Changing an antibody Fv against the chaperone NapD

The target is the chaperone NapD from Alphaproteobacteria: MNVCGCLVHAAPDRVDGCAEDMLAMDGVEIHGRSDEGRFVVVVEDTPSLRASETIMALHQIPGVLSVTLTYHHFEDLTDTPAQAPLSSPTQSGAQTHDHL

The starting Fv, with each chain numbered sequentially, is: VH: EVQLLESGGGLVQPGGSLRLSCAASGFTSNKYMDSWVRQAPGKGLEWVSSIFDGLDGTYYADSVKGRFTISRDNSKNTLYLQMNSLRAEDTAVYYCARLDFRRKGEGKIIYVWGQGTTVTVSS VL: QAVLTQPASLSASPGASASLTCTLRSGISVDLNFQYWYQQKPGSPPQYLLRYLSDLLKQQGSGVPSRFSGSKDASANAGILLISGLQSEDEADYYCMITYNNHRVFGGGTKLTVL

Co-folded model of the target and the binder:
Amino acid sequence: MNVCGCLVHAAPDRVDGCAEDMLAMDGVEIHGRSDEGRFVVVVEDTPSLRASETIMALHQIPGVLSVTLTYHHFEDLTDTPAQAPLSSPTQSGAQTHDHL
Amino acid sequence: EVQLLESGGGLVQPGGSLRLSCAASGFTSNKYMDSWVRQAPGKGLEWVSSIFDGLDGTYYADSVKGRFTISRDNSKNTLYLQMNSLRAEDTAVYYCARLDFRRKGEGKIIYVWGQGTTVTVSS
Amino acid sequence: QAVLTQPASLSASPGASASLTCTLRSGISVDLNFQYWYQQKPGSPPQYLLRYLSDLLKQQGSGVPSRFSGSKDASANAGILLISGLQSEDEADYYCMITYNNHRVFGGGTKLTVL
Repeated sequence: MNVCGCLVHAAPDRVDGCAEDMLAMDGVEIHGRSDEGRFVVVVEDTPSLRASETIMALHQIPGVLSVTLTYHHFEDLTDTPAQAPLSSPTQSGAQTHDHL
Repeated sequence: EVQLLESGGGLVQPGGSLRLSCAASGFTSNKYMDSWVRQAPGKGLEWVSSIFDGLDGTYYADSVKGRFTISRDNSKNTLYLQMNSLRAEDTAVYYCARLDFRRKGEGKIIYVWGQGTTVTVSS
Repeated sequence: QAVLTQPASLSASPGASASLTCTLRSGISVDLNFQYWYQQKPGSPPQYLLRYLSDLLKQQGSGVPSRFSGSKDASANAGILLISGLQSEDEADYYCMITYNNHRVFGGGTKLTVL
């Protein structure tokens, strides 16, 4: 299961609305906000969507100015080797070579 | 299983004060938005105030700003609305509502309303 | 003038579909605001039905039948609640709501009659 940390920045007139909109999304948790409309957000895989797809949907929320990936972690929730990560763009082959 | 139950309504004179309570039970998330919404007799819904628990945010309708205070006591799992300087136009049924972070992977939203408590502001 | 405008009433036959509109004031775009929909029966609290912004950003309320769905008409600047296969228990008041300038604003409501 993929777990991603994100910093989401909302326009000043949309801070409350963005919080409500993100809170209701499956796989999204908000862990804090600043006075300037920045949210610390955690995104996990769901049965219907990968975390990466949900992160792309965060960009479409009205008033979201930016979504910045701050970390990426694969979490093994079972004891089987089949839970080993699929080839992920967050490993050494990424074009930016940033660790996510 | 999830429930919200309002209490504390009653008859009060203009200029008076009243504190409404909303007891929450059966919820498992610590991230949610609670709201007070009122409905005057024979009228539509009017949002009053919201609080984002775990996120430190409170918001008020212009009609109540400075007179009403939303708060929450997590040890009692209870939402409050302190209403001061009450006016005849504050007469309504007051509902509490919770938008809760639902169980992961189900794609459904849990948005629960209480049964309401009646506030009458009359001389 | 009003932030949200809903028709006061709408009638439709059992088994038909009803299309309930929620028109946003000029300067407030249906493409930039989630429309939240609530049902209220006489003597009861409102119940959340669904919200809609786009096919990627929509959510049904828990226990709400799939015959309730959301959409929008961008040319009319309106949110739409579609109720298909109308049943007698769908007779109720329906409210839309948006979050605008950090305020939550309800429409005036539509009374749906199922004849």

All structures and outcomes here are computed predictions, untested by experiment.

Variant 1. We begin with light R104A. The arginine forms salt bridges with target D16 and E20. For this change, the predicted outcome is a large loss of affinity. The Fv can no longer be placed reliably, probably because alanine leaves two acidic side chains without their positive partner. We keep the starting design as the parent sequence.

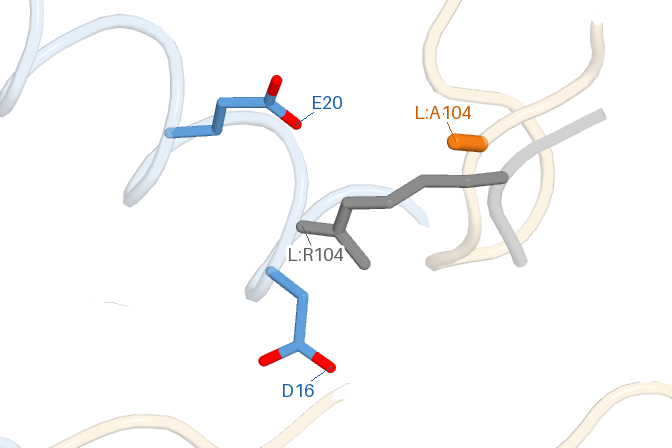
Light R104A is shown with target D16 and E20, the old side chain in gray, the new one in orange and the target's residues in blue. Dashes in these pictures mark polar contacts in a single prediction; the description keeps to bonds found in a majority of the models.

Variant 2. Next come heavy L55Y and light F34Y/L56K. Heavy L55 rests on target I30 and G32, light F34 lies against target D21, and light L56 grazes target Q60. With these changes, predicted affinity worsens. No dependable binding arrangement emerges, so we cannot tell whether the bulkier rings or the added charge are responsible.

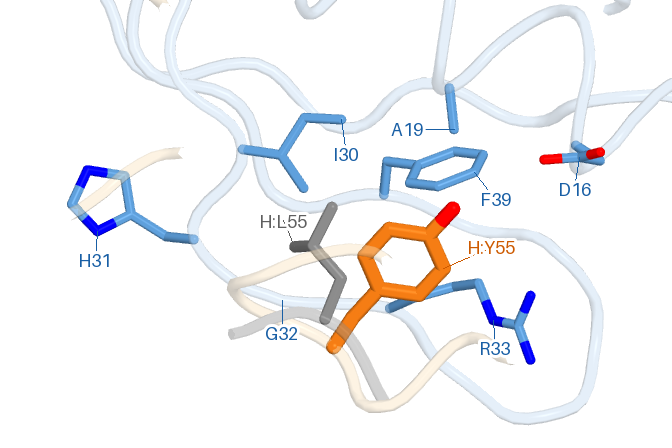
Heavy L55Y is shown with target residues including I30, H31, G32 and R33.

Variant 3. Light N101G removes a side chain that only brushes target D13. On the matter of this glycine, modelled binding improves. The touch on D13 stays faint, while heavy R103 gains a contact with target E29. Glycine may let the loop settle more comfortably, though the local contacts do not explain the gain. This becomes the parent sequence.

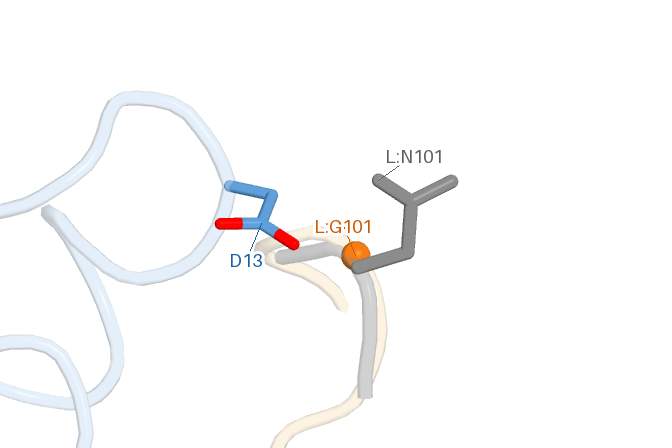
Light N101G is shown with target D13.

Variant 4. Now take heavy Y111H with light Y36F/N102D. Heavy Y111 hydrogen-bonds to target E20, and light Y36 touches E20 and hydrogen-bonds to target D21. Light N102 hydrogen-bonds to the target backbone at P12, V15 and D16. The predicted outcome is a steep loss of affinity, with no credible placement. Lost hydrogen bonds and an extra acid near an acidic surface could both contribute, but no change is isolated.

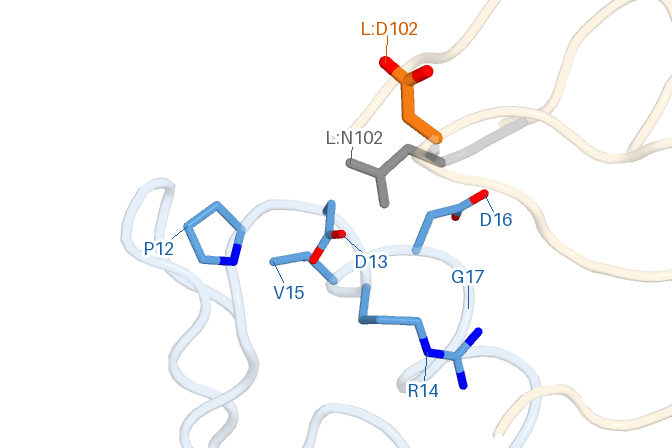
Light N102D, laid onto the earlier design's pose, is shown with target P12 through G17.

Variant 5. Here heavy F52Y/F101I joins light R104A. Heavy F52 contacts target D16, A19, L23 and R33, heavy F101 skims target L23, V28 and E29, and light R104 pairs with target D16 and E20. Computed affinity worsens greatly, and the binding position becomes uncertain. Losing the arginine was very costly alone, so we learn little about the heavy changes.

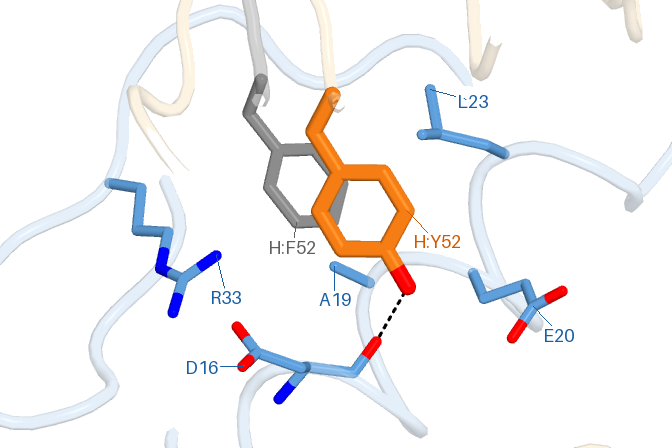
Heavy F52Y is shown with target D16, A19, E20, L23 and R33.

Variant 6. Consider heavy M33R/L99V/G107P. The methionine touches target E20, the leucine meets target E20 and L23, and the glycine just reaches target D26. As for this trio, predicted binding improves. The Fv shifts, and heavy R33 forms a salt bridge with E20, while the valine and proline make no lasting contact. Light S54 and L57 gain target Q60 and I61 respectively, as heavy contacts with target A19, E29 and G32 disappear. The charge pair is a plausible cause, but all three changes arrive together, and all enter the parent sequence.

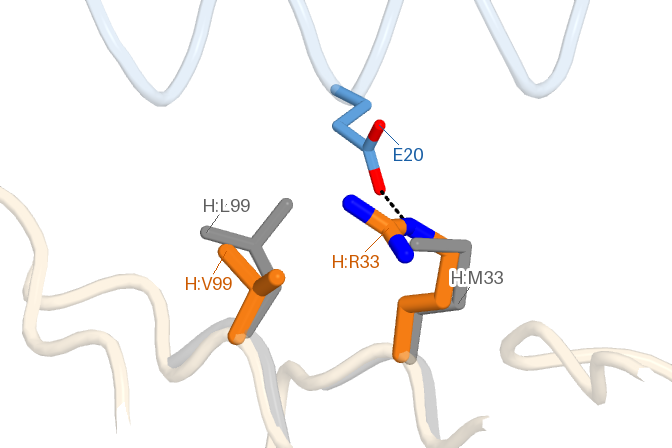
Heavy M33R/L99V is shown with target E20, the old binder laid onto the new pose.

Variant 7. Heavy K31W/G57Y/K108F introduces three aromatic side chains. Heavy K31 and G57 lightly touch target L23 and D16 respectively, and heavy K108 lies along target A24 and M25. The prediction is a loss of affinity. The tryptophan reaches target L23, I30 and R33, but the tyrosine only grazes D16 and the phenylalanine holds no stable contact. The packing lost at heavy 108 may outweigh what is gained.

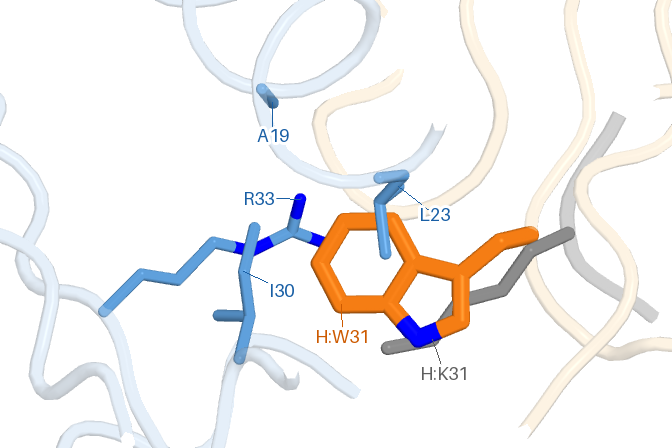
Heavy K31W is shown with target A19, L23, I30 and R33.

Variant 8. In heavy F101I/K104R/K108R, the original phenylalanine contacts target E20 and L23, the first lysine brushes target E44, and the second lies on target A24 and M25. Modelled affinity worsens. The isoleucine keeps only L23, heavy R104 finds no regular partner, and heavy R108 hydrogen-bonds to the backbone of target V28. Charge is conserved, so reduced packing is a likelier explanation.

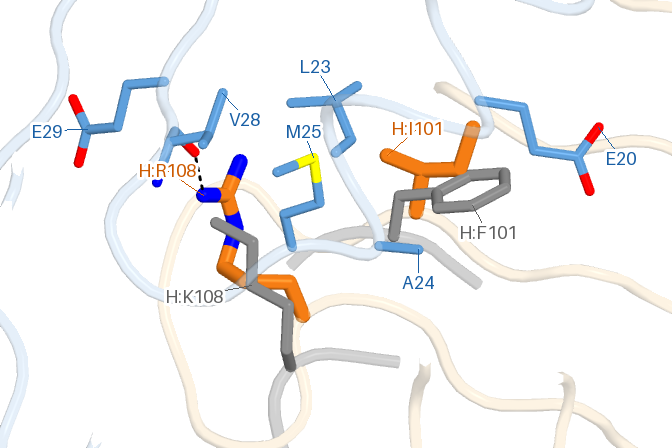
Heavy F101I/K108R is shown with target residues including E20, L23, A24, M25 and V28.

Variant 9. We turn to heavy I109R with light R51E/S54D. Heavy I109 sits on target A24, light R51 holds target D21 by a salt bridge and a backbone hydrogen bond, and light S54 hydrogen-bonds to target Q60. On the matter of these changes, predicted binding suffers badly, and no trustworthy complex emerges. Reversing the charge opposite D21 is a natural suspect, though it is not tested alone.

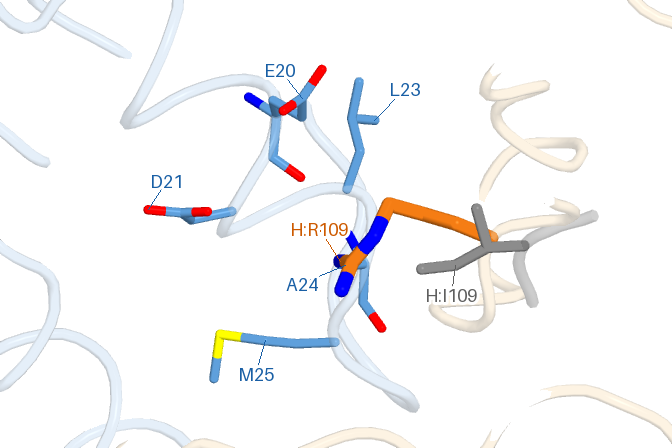
Heavy I109R, laid onto the earlier design's pose, is shown with target E20, D21, L23, A24 and M25.

Variant 10. Light F34Y adds a hydroxyl to a ring lying against target D21 and P62. The predicted outcome is a large loss of affinity. Tyrosine keeps both contacts, but the Fv moves: light S54 loses its bond to target Q60, and light L57 leaves target M25 and A57. In this parent sequence, accommodating the hydroxyl seems to cost contacts elsewhere.

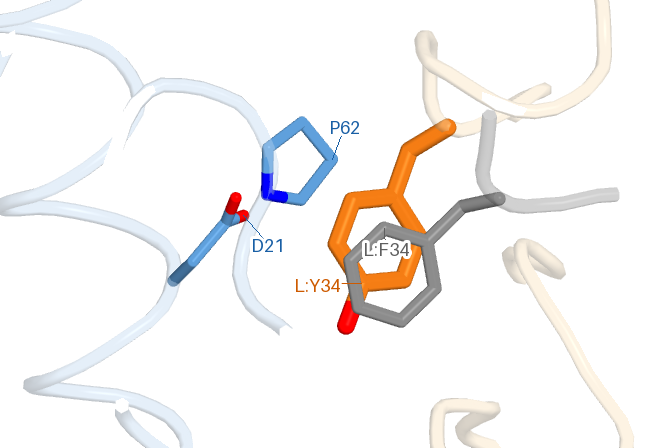
Light F34Y is shown with target D21 and P62.

Variant 11. Next are heavy G105R/E106P and light L32D. Neither heavy residue has a consistent target contact, and the leucine only skims target P62. With these in place, computed affinity improves. Heavy R105 forms salt bridges with target D26 and E44, heavy P106 rests on D26, and the existing heavy P107 now meets target A24, M25 and D26. Light D32 stays peripheral. A stiffer, more positive loop probably suits this acidic patch, and we carry all three changes forward.

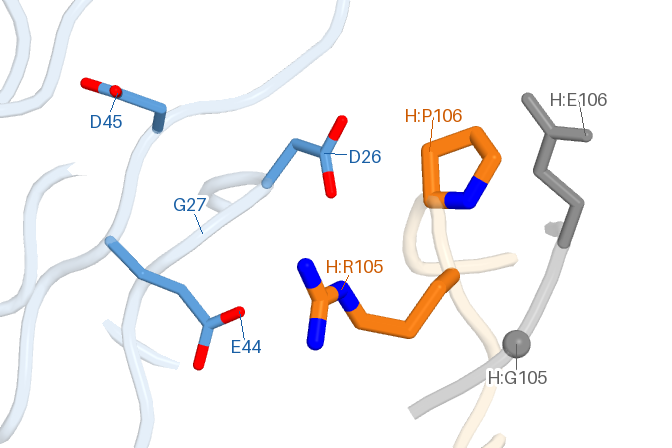
Heavy G105R/E106P is shown with target D26, G27, E44 and D45.

Variant 12. Heavy K31Y/F101I/I109F replaces a lysine with no settled contact, a phenylalanine on target E20 and L23, and an isoleucine on target A24. As for this set, modelled binding improves. The tyrosine hydrogen-bonds to E20 and lies against E20 and L23. The new isoleucine covers E20, L23 and A24, while heavy F109 makes only glancing contact. Fuller coverage of this target helix may explain the gain, although heavy F101I also appeared in unfavorable combinations. This is the new parent sequence.

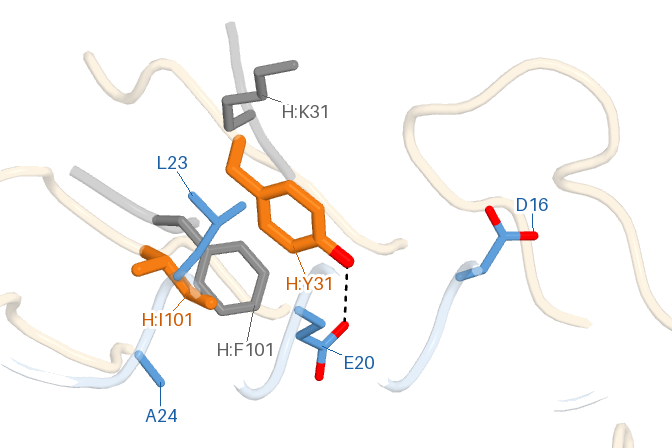
Heavy K31Y/F101I is shown with target D16, E20, L23 and A24.

Variant 13. Heavy F52Y alters a ring that now rests on target D16. The predicted outcome is essentially no change in affinity. Tyrosine makes the same contact, suggesting that its hydroxyl adds little. The parent sequence stands.

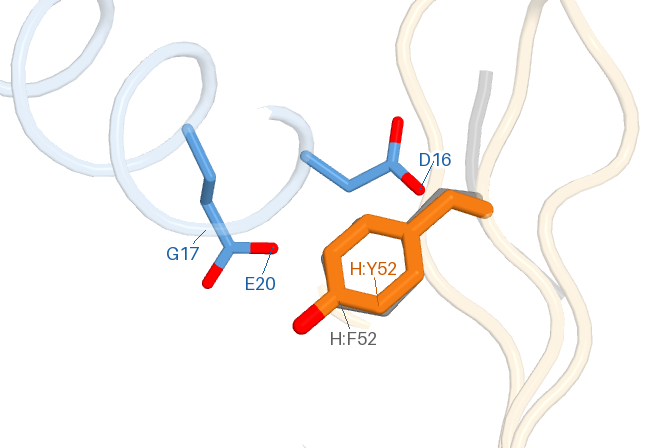
Heavy F52Y is shown with target D16, G17 and E20.

Variant 14. Heavy F52Y/G57S comes with light F34Y. Heavy F52 rests on target D16, heavy G57 grazes it, and light F34 meets target D21 and P62. Expected affinity is roughly maintained. Both rings keep their partners, and the serine hydrogen-bonds to D16. Light F34Y is tolerated here, perhaps owing to the newer parent sequence or the accompanying changes. None of the three is kept.

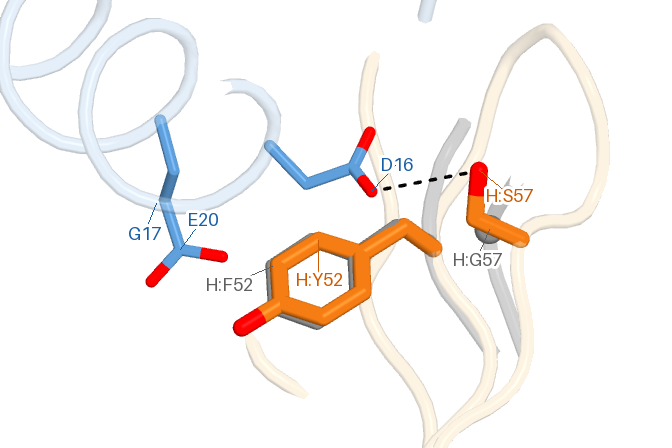
Heavy F52Y/G57S is shown with target D16, G17 and E20.

Variant 15. Light F34N swaps the ring on target D21 and P62 for a small amide. On the matter of this change, predicted binding suffers severely. The Fv has no well-defined placement, which suggests that asparagine cannot replace the ring's broad packing surface.

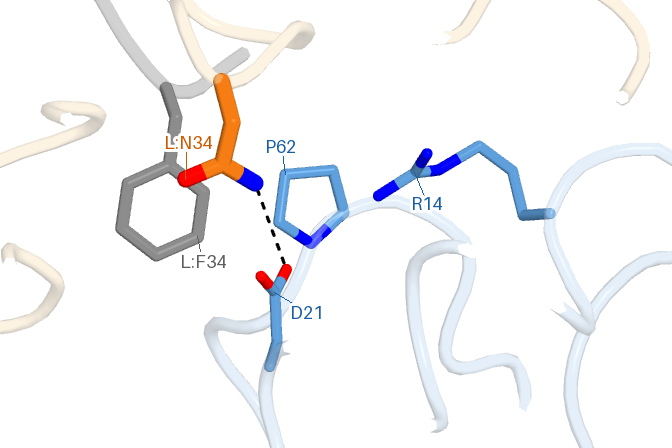
Light F34N is shown with target R14, D21 and P62.

Variant 16. Heavy F52Y now accompanies light Q35I/N102D. The phenylalanine touches target D16, the glutamine has no persistent target contact, and the asparagine lies against target D13. The prediction is about the same affinity. The tyrosine adds target G17, the isoleucine stays uninvolved, and the aspartate loosens on D13. These differences may be minor or may cancel, and the parent sequence stays.

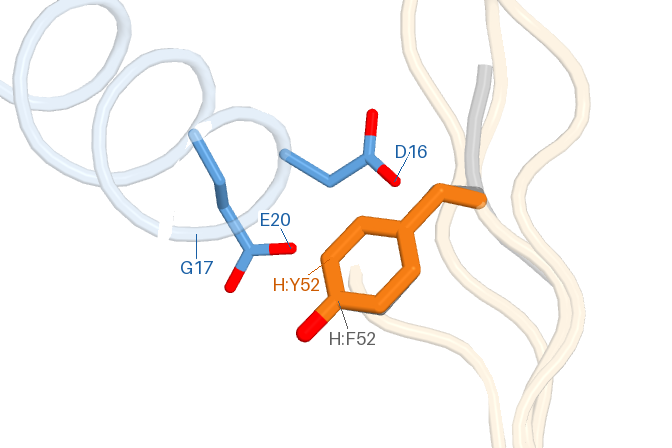
Heavy F52Y is shown beside target D16, G17 and E20.

Variant 17. Heavy G57S adds a side chain where glycine just reaches target D16. Computed affinity holds about level. Serine hydrogen-bonds to D16, but that may merely replace bonds to water. We keep the glycine.

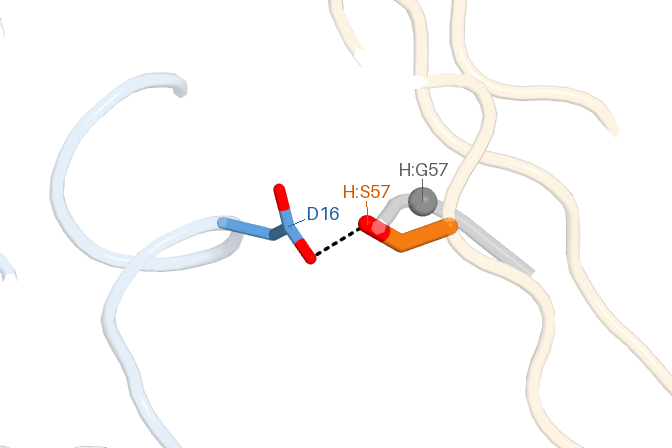
Heavy G57S is shown with target D16.

Variant 18. Light N102D changes the asparagine lying against target D13. As for this change, modelled binding is practically unaffected. Aspartate only brushes D13, so that contact seems to matter little in this parent sequence. The asparagine stays.

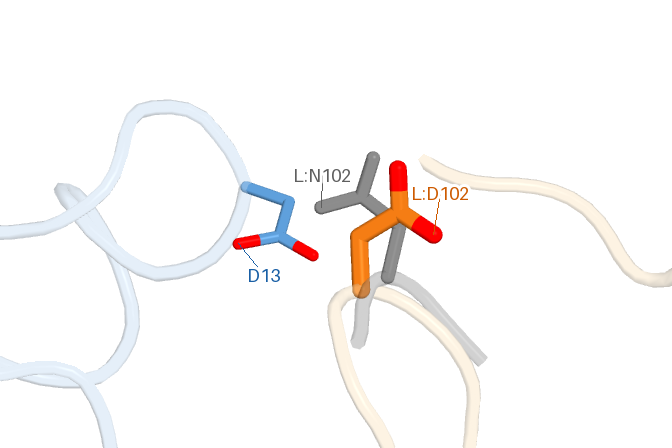
Light N102D is shown with target D13.

The best design is variant 12, predicted to bind far better than the start, with a confidently modelled interface. It carries heavy K31Y/M33R/L99V/F101I/G105R/E106P/G107P/I109F and light L32D/N101G.

Its sequence is: VH: EVQLLESGGGLVQPGGSLRLSCAASGFTSNYYRDSWVRQAPGKGLEWVSSIFDGLDGTYYADSVKGRFTISRDNSKNTLYLQMNSLRAEDTAVYYCARVDIRRKRPPKFIYVWGQGTTVTVSS VL: QAVLTQPASLSASPGASASLTCTLRSGISVDDNFQYWYQQKPGSPPQYLLRYLSDLLKQQGSGVPSRFSGSKDASANAGILLISGLQSEDEADYYCMITYGNHRVFGGGTKLTVL

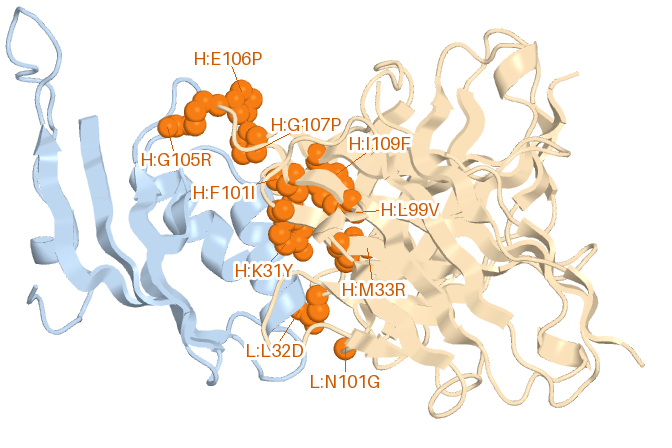
The whole final complex is shown with the target pale blue, the binder pale orange and the side chains that differ from the start as orange spheres.

So what does NapD want from a binder? The predictions favor arginines facing its acids: heavy R33 at target E20, light R51 at target D21, and heavy R105 at target E44. Around these they favor close packing, with heavy Y31 and I101 over target E20 and L23, and heavy P106 and P107 along target A24 to D26. The heavy changes arrived in groups, so their individual shares remain uncertain.

On the light chain, the predictions favor an aromatic ring at 34, most safely phenylalanine, against target D21 and P62. Light L53, L56 and L57 supply nonpolar contact around target A57 to P62, and light S54 hydrogen-bonds to target Q60. Heavy F52 and Y59 already cover target D16, where a further hydrogen bond brings no predicted gain.

The predictions argue against a small polar residue at light 34, and against removing light R104, which is crucial at the start although it is not among the final design's main contacts. They also disfavor the combinations that reverse the charge of light R51 or replace heavy K108.